# Binder replacements against a Chloroflexota winged helix-turn-helix regulator

The target was a winged helix-turn-helix transcriptional regulator from Chloroflexota.

Target sequence: MTAESTHITDKPSASSPTTRQPDACCNLLPGLRLEEGEATRLANLFKALSHPVRLQIVDLLSRYGGQVCVCDIEQHFSLSQPTISHHLKILRQAGLLEAEQRGVWVYYHTRPEILAELHRLMADLAAGPAQRPEEVSA

Starting binder: MKIEIAKAFFDDDGDPKSLRIDFPSGLVVKIDLEKNELSVIKGELGETLDVLAKLEDEDGAFYFLGKFYKDGSYIMNQIGEKAYEELAKKYQ

Co-folded model of the target and the binder:
Amino acid sequence: MTAESTHITDKPSASSPTTRQPDACCNLLPGLRLEEGEATRLANLFKALSHPVRLQIVDLLSRYGGQVCVCDIEQHFSLSQPTISHHLKILRQAGLLEAEQRGVWVYYHTRPEILAELHRLMADLAAGPAQRPEEVSA
Amino acid sequence: MKIEIAKAFFDDDGDPKSLRIDFPSGLVVKIDLEKNELSVIKGELGETLDVLAKLEDEDGAFYFLGKFYKDGSYIMNQIGEKAYEELAKKYQ
């Protein structure tokens, strides 16, 4: 005998039964929007940014109108120049920064077109589906 | 003035924790990047040593002009490749 007739079975279904998927539903999904090559390139940008020091470097440089030397960047961190240079290399190789030698020193600046590309991707992902709901393939 | 030309290496793939510097003389110096402290692993360091270092990996190189002190303090400033080459030619 079941413990109680009030043993609740309607908790989850009572709150959200608006959509039922037929069978497996695999054929209802649209194809991938990001091609493999583009996804790899964008993922590498995020990988380069996935470090607090590198985020702070990009934030710092993006507010400057000109090029910045490693010694100027060093002043904002309790890190040595070899450590800063390491992070700058990762950012430059990912395409987020450019470097130029002027005299003895090396100067860095952000590539704003790359940052704009990341912004567009994030905006795209946040915007949701492109098709209207009443456009039914259901 | 004496400047020693050396090769520098980070100790791992992740966030750098130390820098190893190998000199042709056999001197090996380690810089603890977290403690910001230099120590001699092999050989002997005099009162000071001026260093021209190339830090190279499979993706490229960085160049530094540095000064190492017997008390374990140090300076390393990134310089450009042309400046490195001029100094390296001058001081062999």

All structures and outcomes were computed, not measured by experiment.

## 1. p.Phe10Ile

The binder's strand residue Phe10, which lay against target Pro82 and His86, became isoleucine. With p.Phe10Ile, the binder was expected to bind far less tightly, so the starting design remained the current lead. The variant could not be placed reliably on the target. A smaller, branched side chain probably could not cover the surface that the flat ring had.

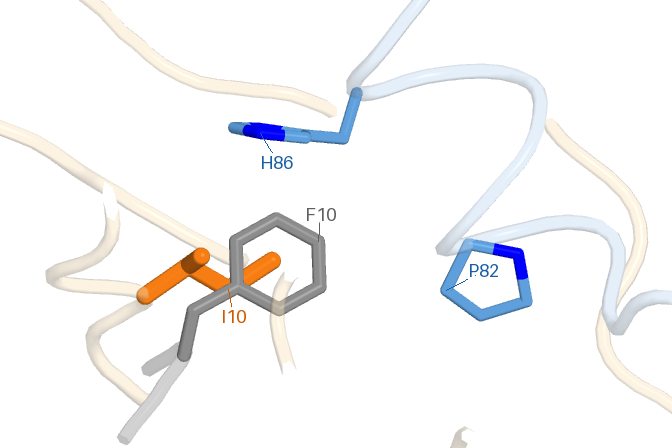
Binder p.Phe10Ile, with the old side chain in gray, the new one in orange, and target Pro82 and His86 in blue. Throughout, dashed lines are the polar contacts of just the one model drawn; the text counts only contacts that most of the models share.

## 2. p.Asp13Ser

Binder Asp13, a loop residue without a persistent target contact, became serine. Assuming this replacement, the complex was predicted to be about as stable as before, and the current lead was kept. Serine formed no lasting contact either, suggesting that this side chain mattered little.

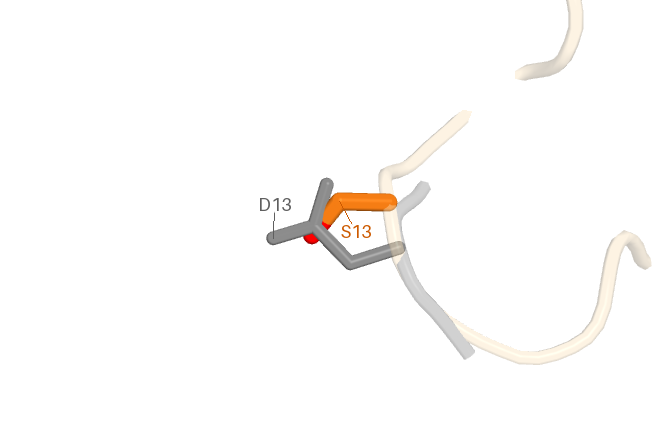
Binder p.Asp13Ser, with no target residue near enough to draw.

## 3. p.Leu19Ser and p.Ala83Gly

The binder's strand residue Leu19 had rested on target Pro82, and its helix residue Ala83 on target Val104. The predicted verdict was much worse binding, and neither replacement was retained. No dependable arrangement of the complex emerged. Both removed nonpolar surface, and glycine may have loosened the helix, but their effects could not be separated.

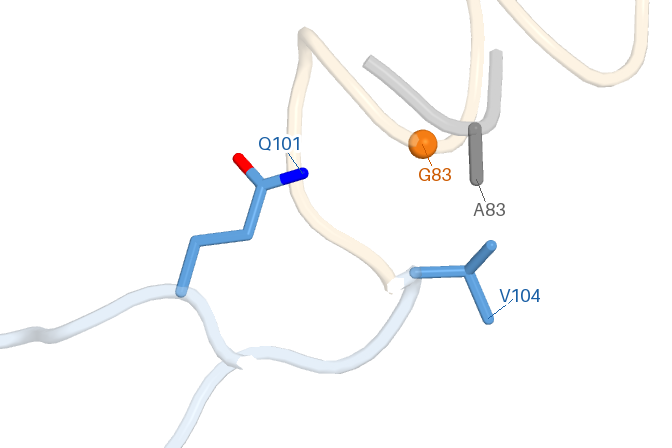
Binder p.Ala83Gly beside target Gln101 and Val104.

## 4. p.Leu33Glu and p.Phe64Tyr

The binder's loop residue Leu33 had grazed target Ser80 and Thr83, while its strand residue Phe64 covered target Pro82 and Ser85. With both replacements, the binder was expected to bind less tightly than the current lead. Its placement was uncertain. Either new polar group may have been costly to bury.

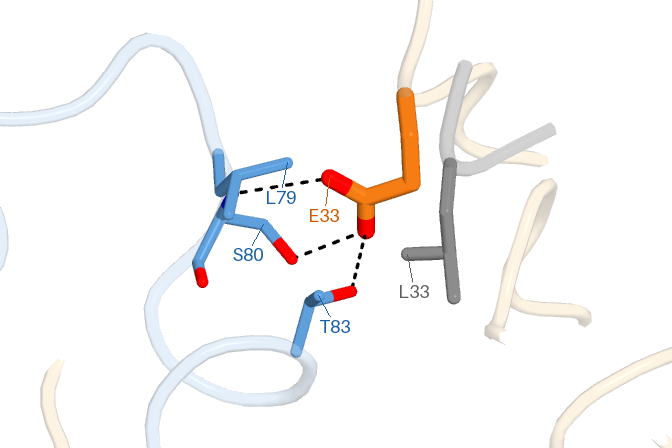
Binder p.Leu33Glu near target Leu79, Ser80 and Thr83.

## 5. p.Leu33Phe and p.Ile79Met

Binder Leu33 was replaced again, together with loop residue Ile79, which leaned on target Val104 and Trp105. Given these replacements, the complex was predicted to be far less stable, and both were dropped. No reliable contacts could be assigned. Both side chains remained hydrophobic, so shape was a likelier problem than polarity.

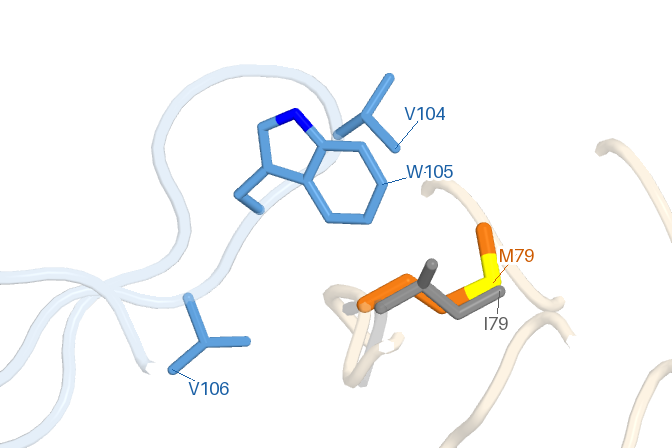
Binder p.Ile79Met beside target Val104, Trp105 and Val106.

## 6. p.Ile79Tyr and p.Ala83Asp

Binder Ile79 and Ala83 had both touched target Val104, with the isoleucine also reaching target Trp105. The computed verdict was greatly weakened binding, leaving the current lead unchanged. The binder's position was unresolved. A bulky ring, a charge beside the nonpolar valine, or both may have disrupted this patch.

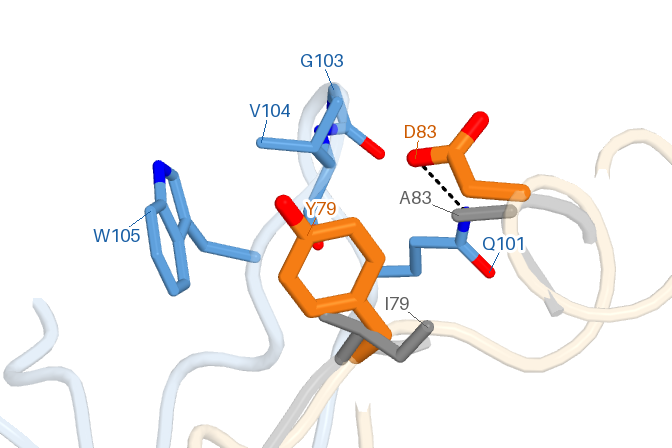
Binder p.Ile79Tyr and p.Ala83Asp with target Gln101, Gly103, Val104 and Trp105.

## 7. p.Gly14Glu and p.Leu55Glu

The binder's loop residue Gly14 had only brushed target His86, and its strand residue Leu55 had no consistent partner. With two glutamates, the binder was expected to bind far more tightly, and this variant became the current lead.

Binder Glu14 formed a salt bridge with target Arg54, and binder Glu55 formed one with target Lys89. Among other shifts, the backbone of binder Asp13 gained a hydrogen bond to target His86. Pairing acids with the target's basic residues probably drove the gain, although neither replacement was tested alone.

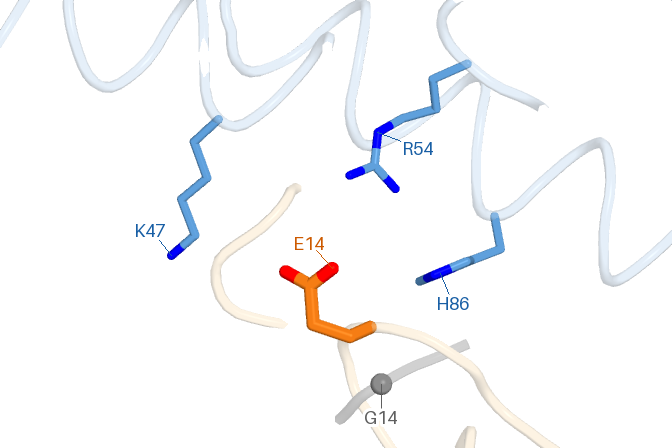
Binder p.Gly14Glu with target Lys47, Arg54 and His86.

## 8. p.Pro16Leu and p.Ala61Gln

In the current lead, loop residue Pro16 sat against target His86, and strand residue Ala61 just reached target Lys89. Assuming both replacements, the complex was predicted to be much less stable, and neither was kept. The modelled geometry was unreliable. Losing proline may have relaxed the loop carrying binder Glu14, or glutamine may have crowded the interface.

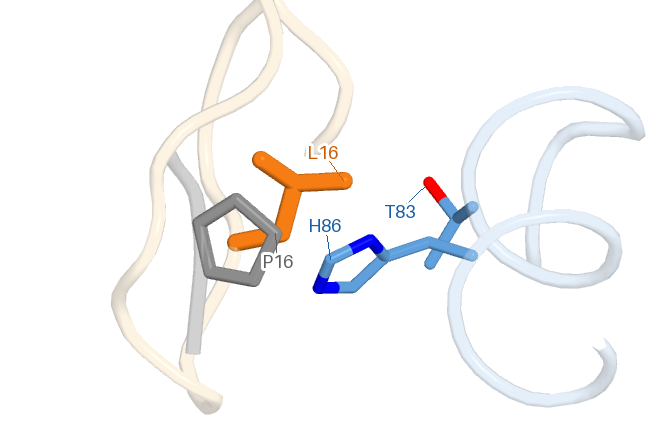
Binder p.Pro16Leu beside target Thr83 and His86.

## 9. p.Leu19Ile and p.Glu81Tyr

Binder Leu19 had contacted target Pro82, while the binder's helix residue Glu81 hydrogen-bonded through its backbone to target Gln101. The predicted verdict was far poorer binding than for the current lead. No trustworthy placement was found. Altered branching beside the proline may have spoiled the fit, but the tyrosine could equally have been responsible.

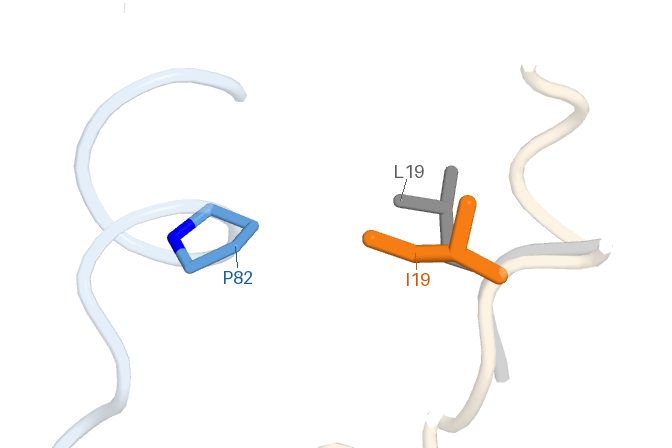
Binder p.Leu19Ile beside target Pro82.

## 10. p.Lys82Asp

The binder's helix residue Lys82, whose backbone hydrogen-bonded to target Gln101, became aspartate. With p.Lys82Asp, the binder was expected to bind less tightly, and the current lead stood. The hydrogen bond survived and packing shifted elsewhere, so the contacts did not explain the loss. The charge reversal may have contributed.

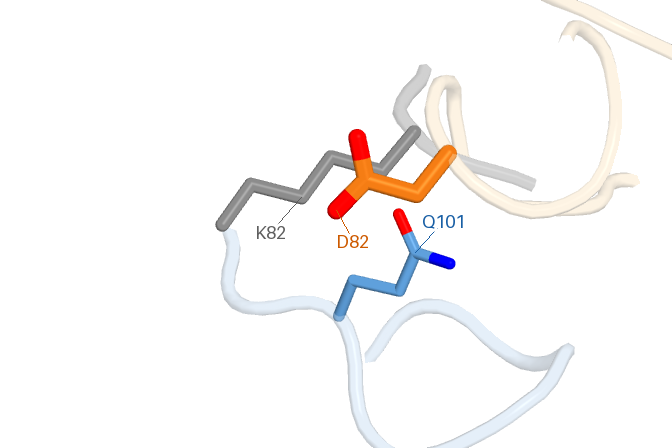
Binder p.Lys82Asp beside target Gln101.

## 11. p.Phe10Tyr

This replacement added a hydroxyl to the binder ring lying on target Pro82 and His86. Given p.Phe10Tyr, the complex was predicted to be less stable, so phenylalanine stayed. Tyrosine kept both contacts and hydrogen-bonded to the backbone of target Pro82, but binder Asp15 lost its hydrogen bond to target His51. The new bond perhaps failed to repay that loss and the cost of burying a hydroxyl.

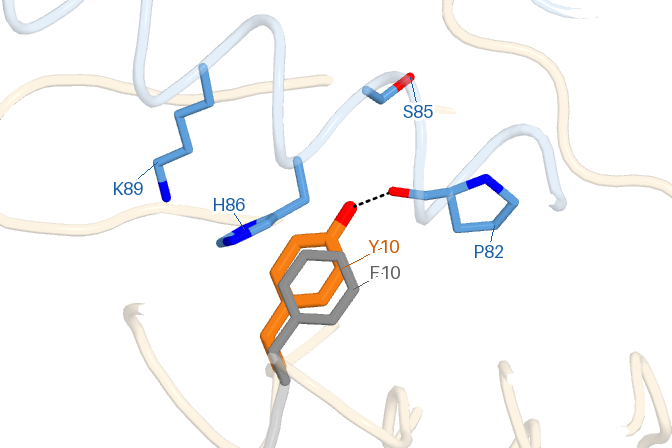
Binder p.Phe10Tyr with target Pro82, Ser85, His86 and Lys89.

## 12. p.Phe62Leu

The binder's strand residue Phe62, which touched target Ser85, became leucine. The computed verdict was improved binding, and p.Phe62Leu joined the current lead. Leucine reached both Ser85 and Lys89 of the target, while binder Phe64 regained contact with target Pro82 and Ser85. The smaller side chain may have seated the strand better against the target helix, although similar contacts had appeared in trial 10 without a net benefit.

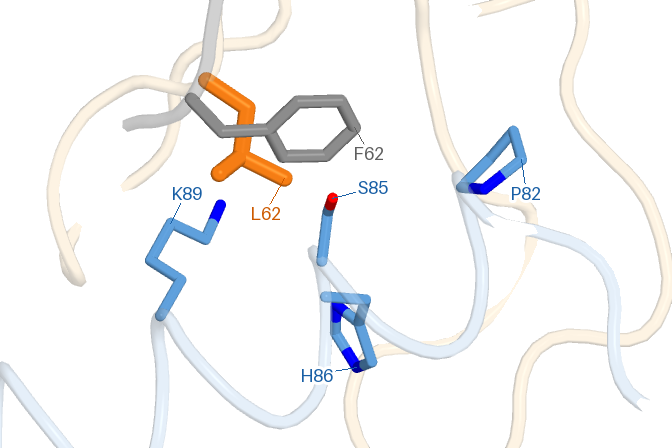
Binder p.Phe62Leu with target Pro82, Ser85, His86 and Lys89.

## 13. p.Glu55Trp and p.Gly80Asp

Binder Glu55 had paired with target Lys89, and the binder's loop residue Gly80 shared a backbone-to-backbone hydrogen bond with target Val104. With these replacements, the binder was expected to bind far less tightly, and both were discarded.

Tryptophan lay against target His86 and Lys89 but gave up the salt bridge. Aspartate kept the backbone bond and hydrogen-bonded to target Gln101, while binder Glu81 lost its bond to that residue and binder Ile79 lost contact with target Val104. Either the missing charge pair or the disturbed loop could have outweighed the new contacts.

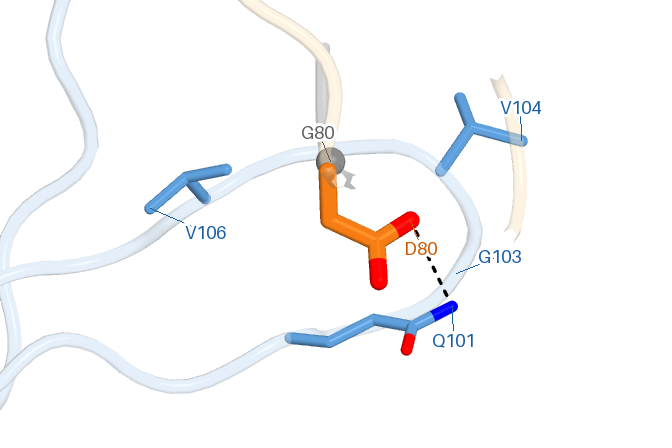
Binder p.Gly80Asp with target Gln101, Gly103, Val104 and Val106.

## 14. p.Asn77Lys

The binder's strand residue Asn77 had hydrogen-bonded to target Gln81 and touched target Trp105. Assuming p.Asn77Lys, the complex was predicted to be about equally stable, and the current lead was retained. Lysine lay along both residues without the hydrogen bond, so its long side chain may have compensated through packing.

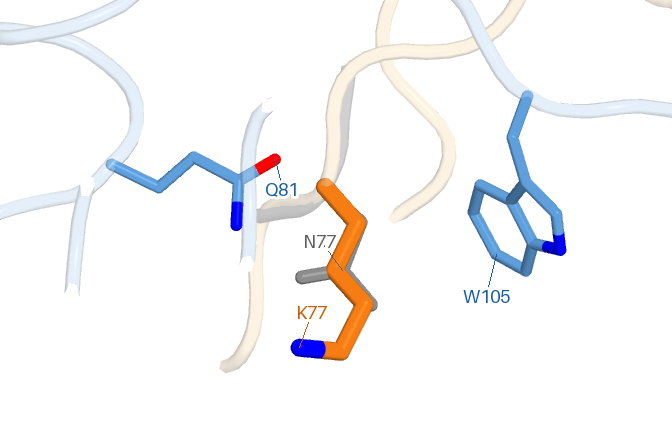
Binder p.Asn77Lys beside target Gln81 and Trp105.

## 15. p.Glu14Tyr

Binder Glu14, the salt-bridge partner of target Arg54, became tyrosine. The predicted verdict was worsened binding, so glutamate was kept. The ring met target Ser50 and His51 and hydrogen-bonded to the serine's backbone. These contacts were apparently worth less than the lost charge pair.

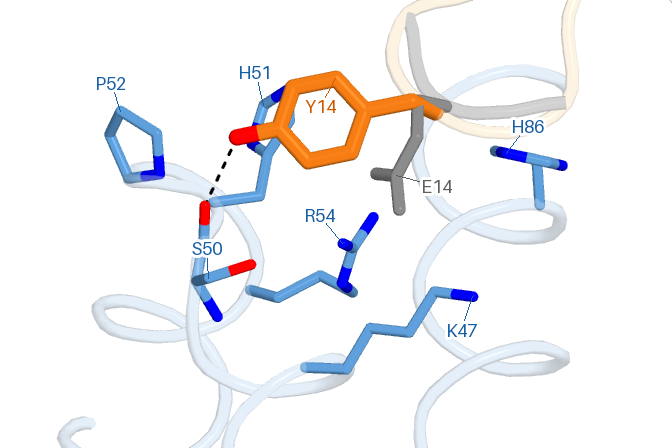
Binder p.Glu14Tyr with target Lys47, Ser50, His51, Pro52, Arg54 and His86.

## 16. p.Leu62Ala and p.Tyr74Phe

Binder Leu62 had rested on target Ser85 and Lys89, while Tyr74, on the next binder strand, skimmed target Ser80 and Pro82. With both replacements, the binder was expected to bind less tightly than the current lead. Alanine scarcely reached target Lys89, and phenylalanine held no stable contact. Lost packing at position 62 was a plausible cause, but the missing hydroxyl could not be excluded.

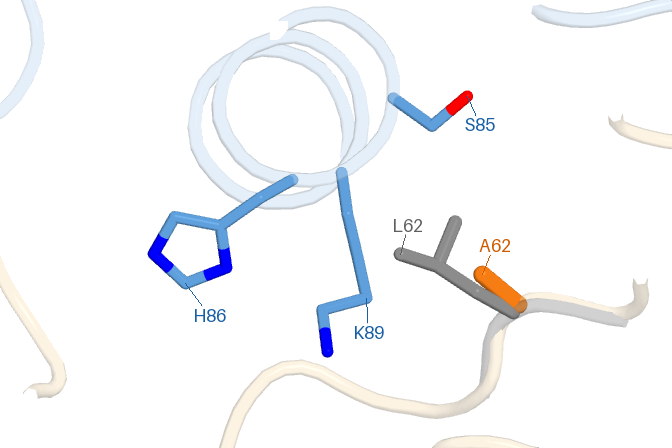
Binder p.Leu62Ala with target Ser85, His86 and Lys89.

## 17. p.Gln78Val

The binder's strand residue Gln78 had nestled against target Val70, Ser85 and Val106, hydrogen-bonding to target Ser85 and Tyr108 and, through its backbone, to target Gln81. Given p.Gln78Val, the complex was predicted to be far less stable, and glutamine was retained. Only the contact with target Val70 remained. Valine lacked a polar side chain and was probably too short to fill the site.

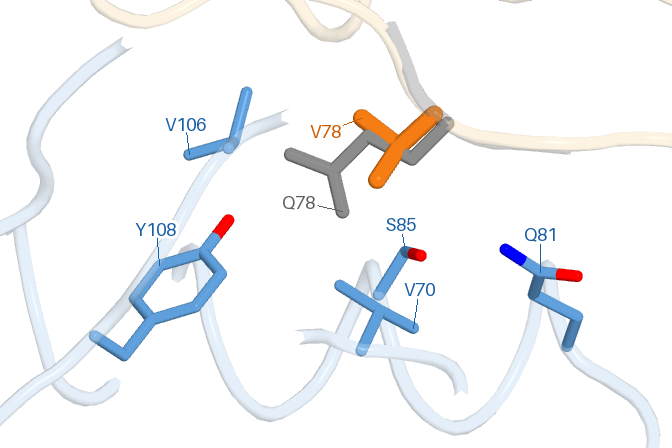
Binder p.Gln78Val with target Val70, Gln81, Ser85, Val106 and Tyr108.

## Final design and target preferences

The best design carried p.Gly14Glu, p.Leu55Glu and p.Phe62Leu and was predicted to bind far better than the start.

Final binder: MKIEIAKAFFDDDEDPKSLRIDFPSGLVVKIDLEKNELSVIKGELGETLDVLAKEEDEDGALYFLGKFYKDGSYIMNQIGEKAYEELAKKYQ

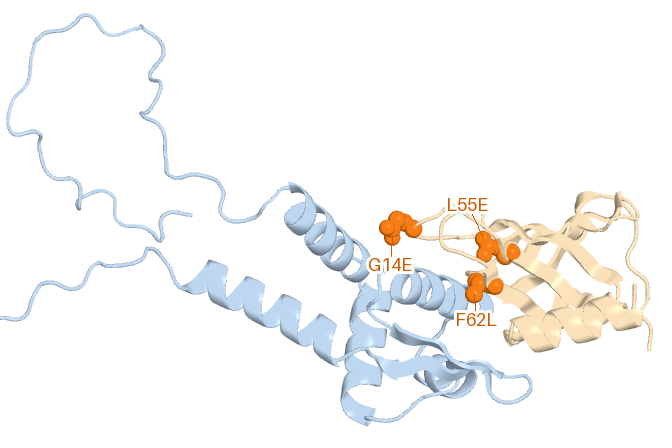
The final complex, with the target in pale blue, the binder in pale orange, and side chains differing from the start as orange spheres.

The predictions favored closely fitted nonpolar side chains against the target helix bearing Pro82, Ser85 and His86. Binder position 10 preferred phenylalanine to isoleucine or tyrosine, and position 62 preferred leucine to phenylalanine. Around this patch, they favored binder glutamates at 14 and 55, facing target Arg54 and Lys89, and glutamine at 78 for hydrogen bonds to target Ser85 and Tyr108.

They also supported keeping binder Pro16, Leu19 and Phe64 against that helix, and binder Ile79, Gly80 and Ala83 around target Val104, although this evidence, like that for Glu55, came only from paired replacements. Binder positions 13 and 77 tolerated serine and lysine, respectively. The predictions argued against aspartate at binder position 82, shortening binder Gln78 to valine, and trading salt bridges for aromatic packing.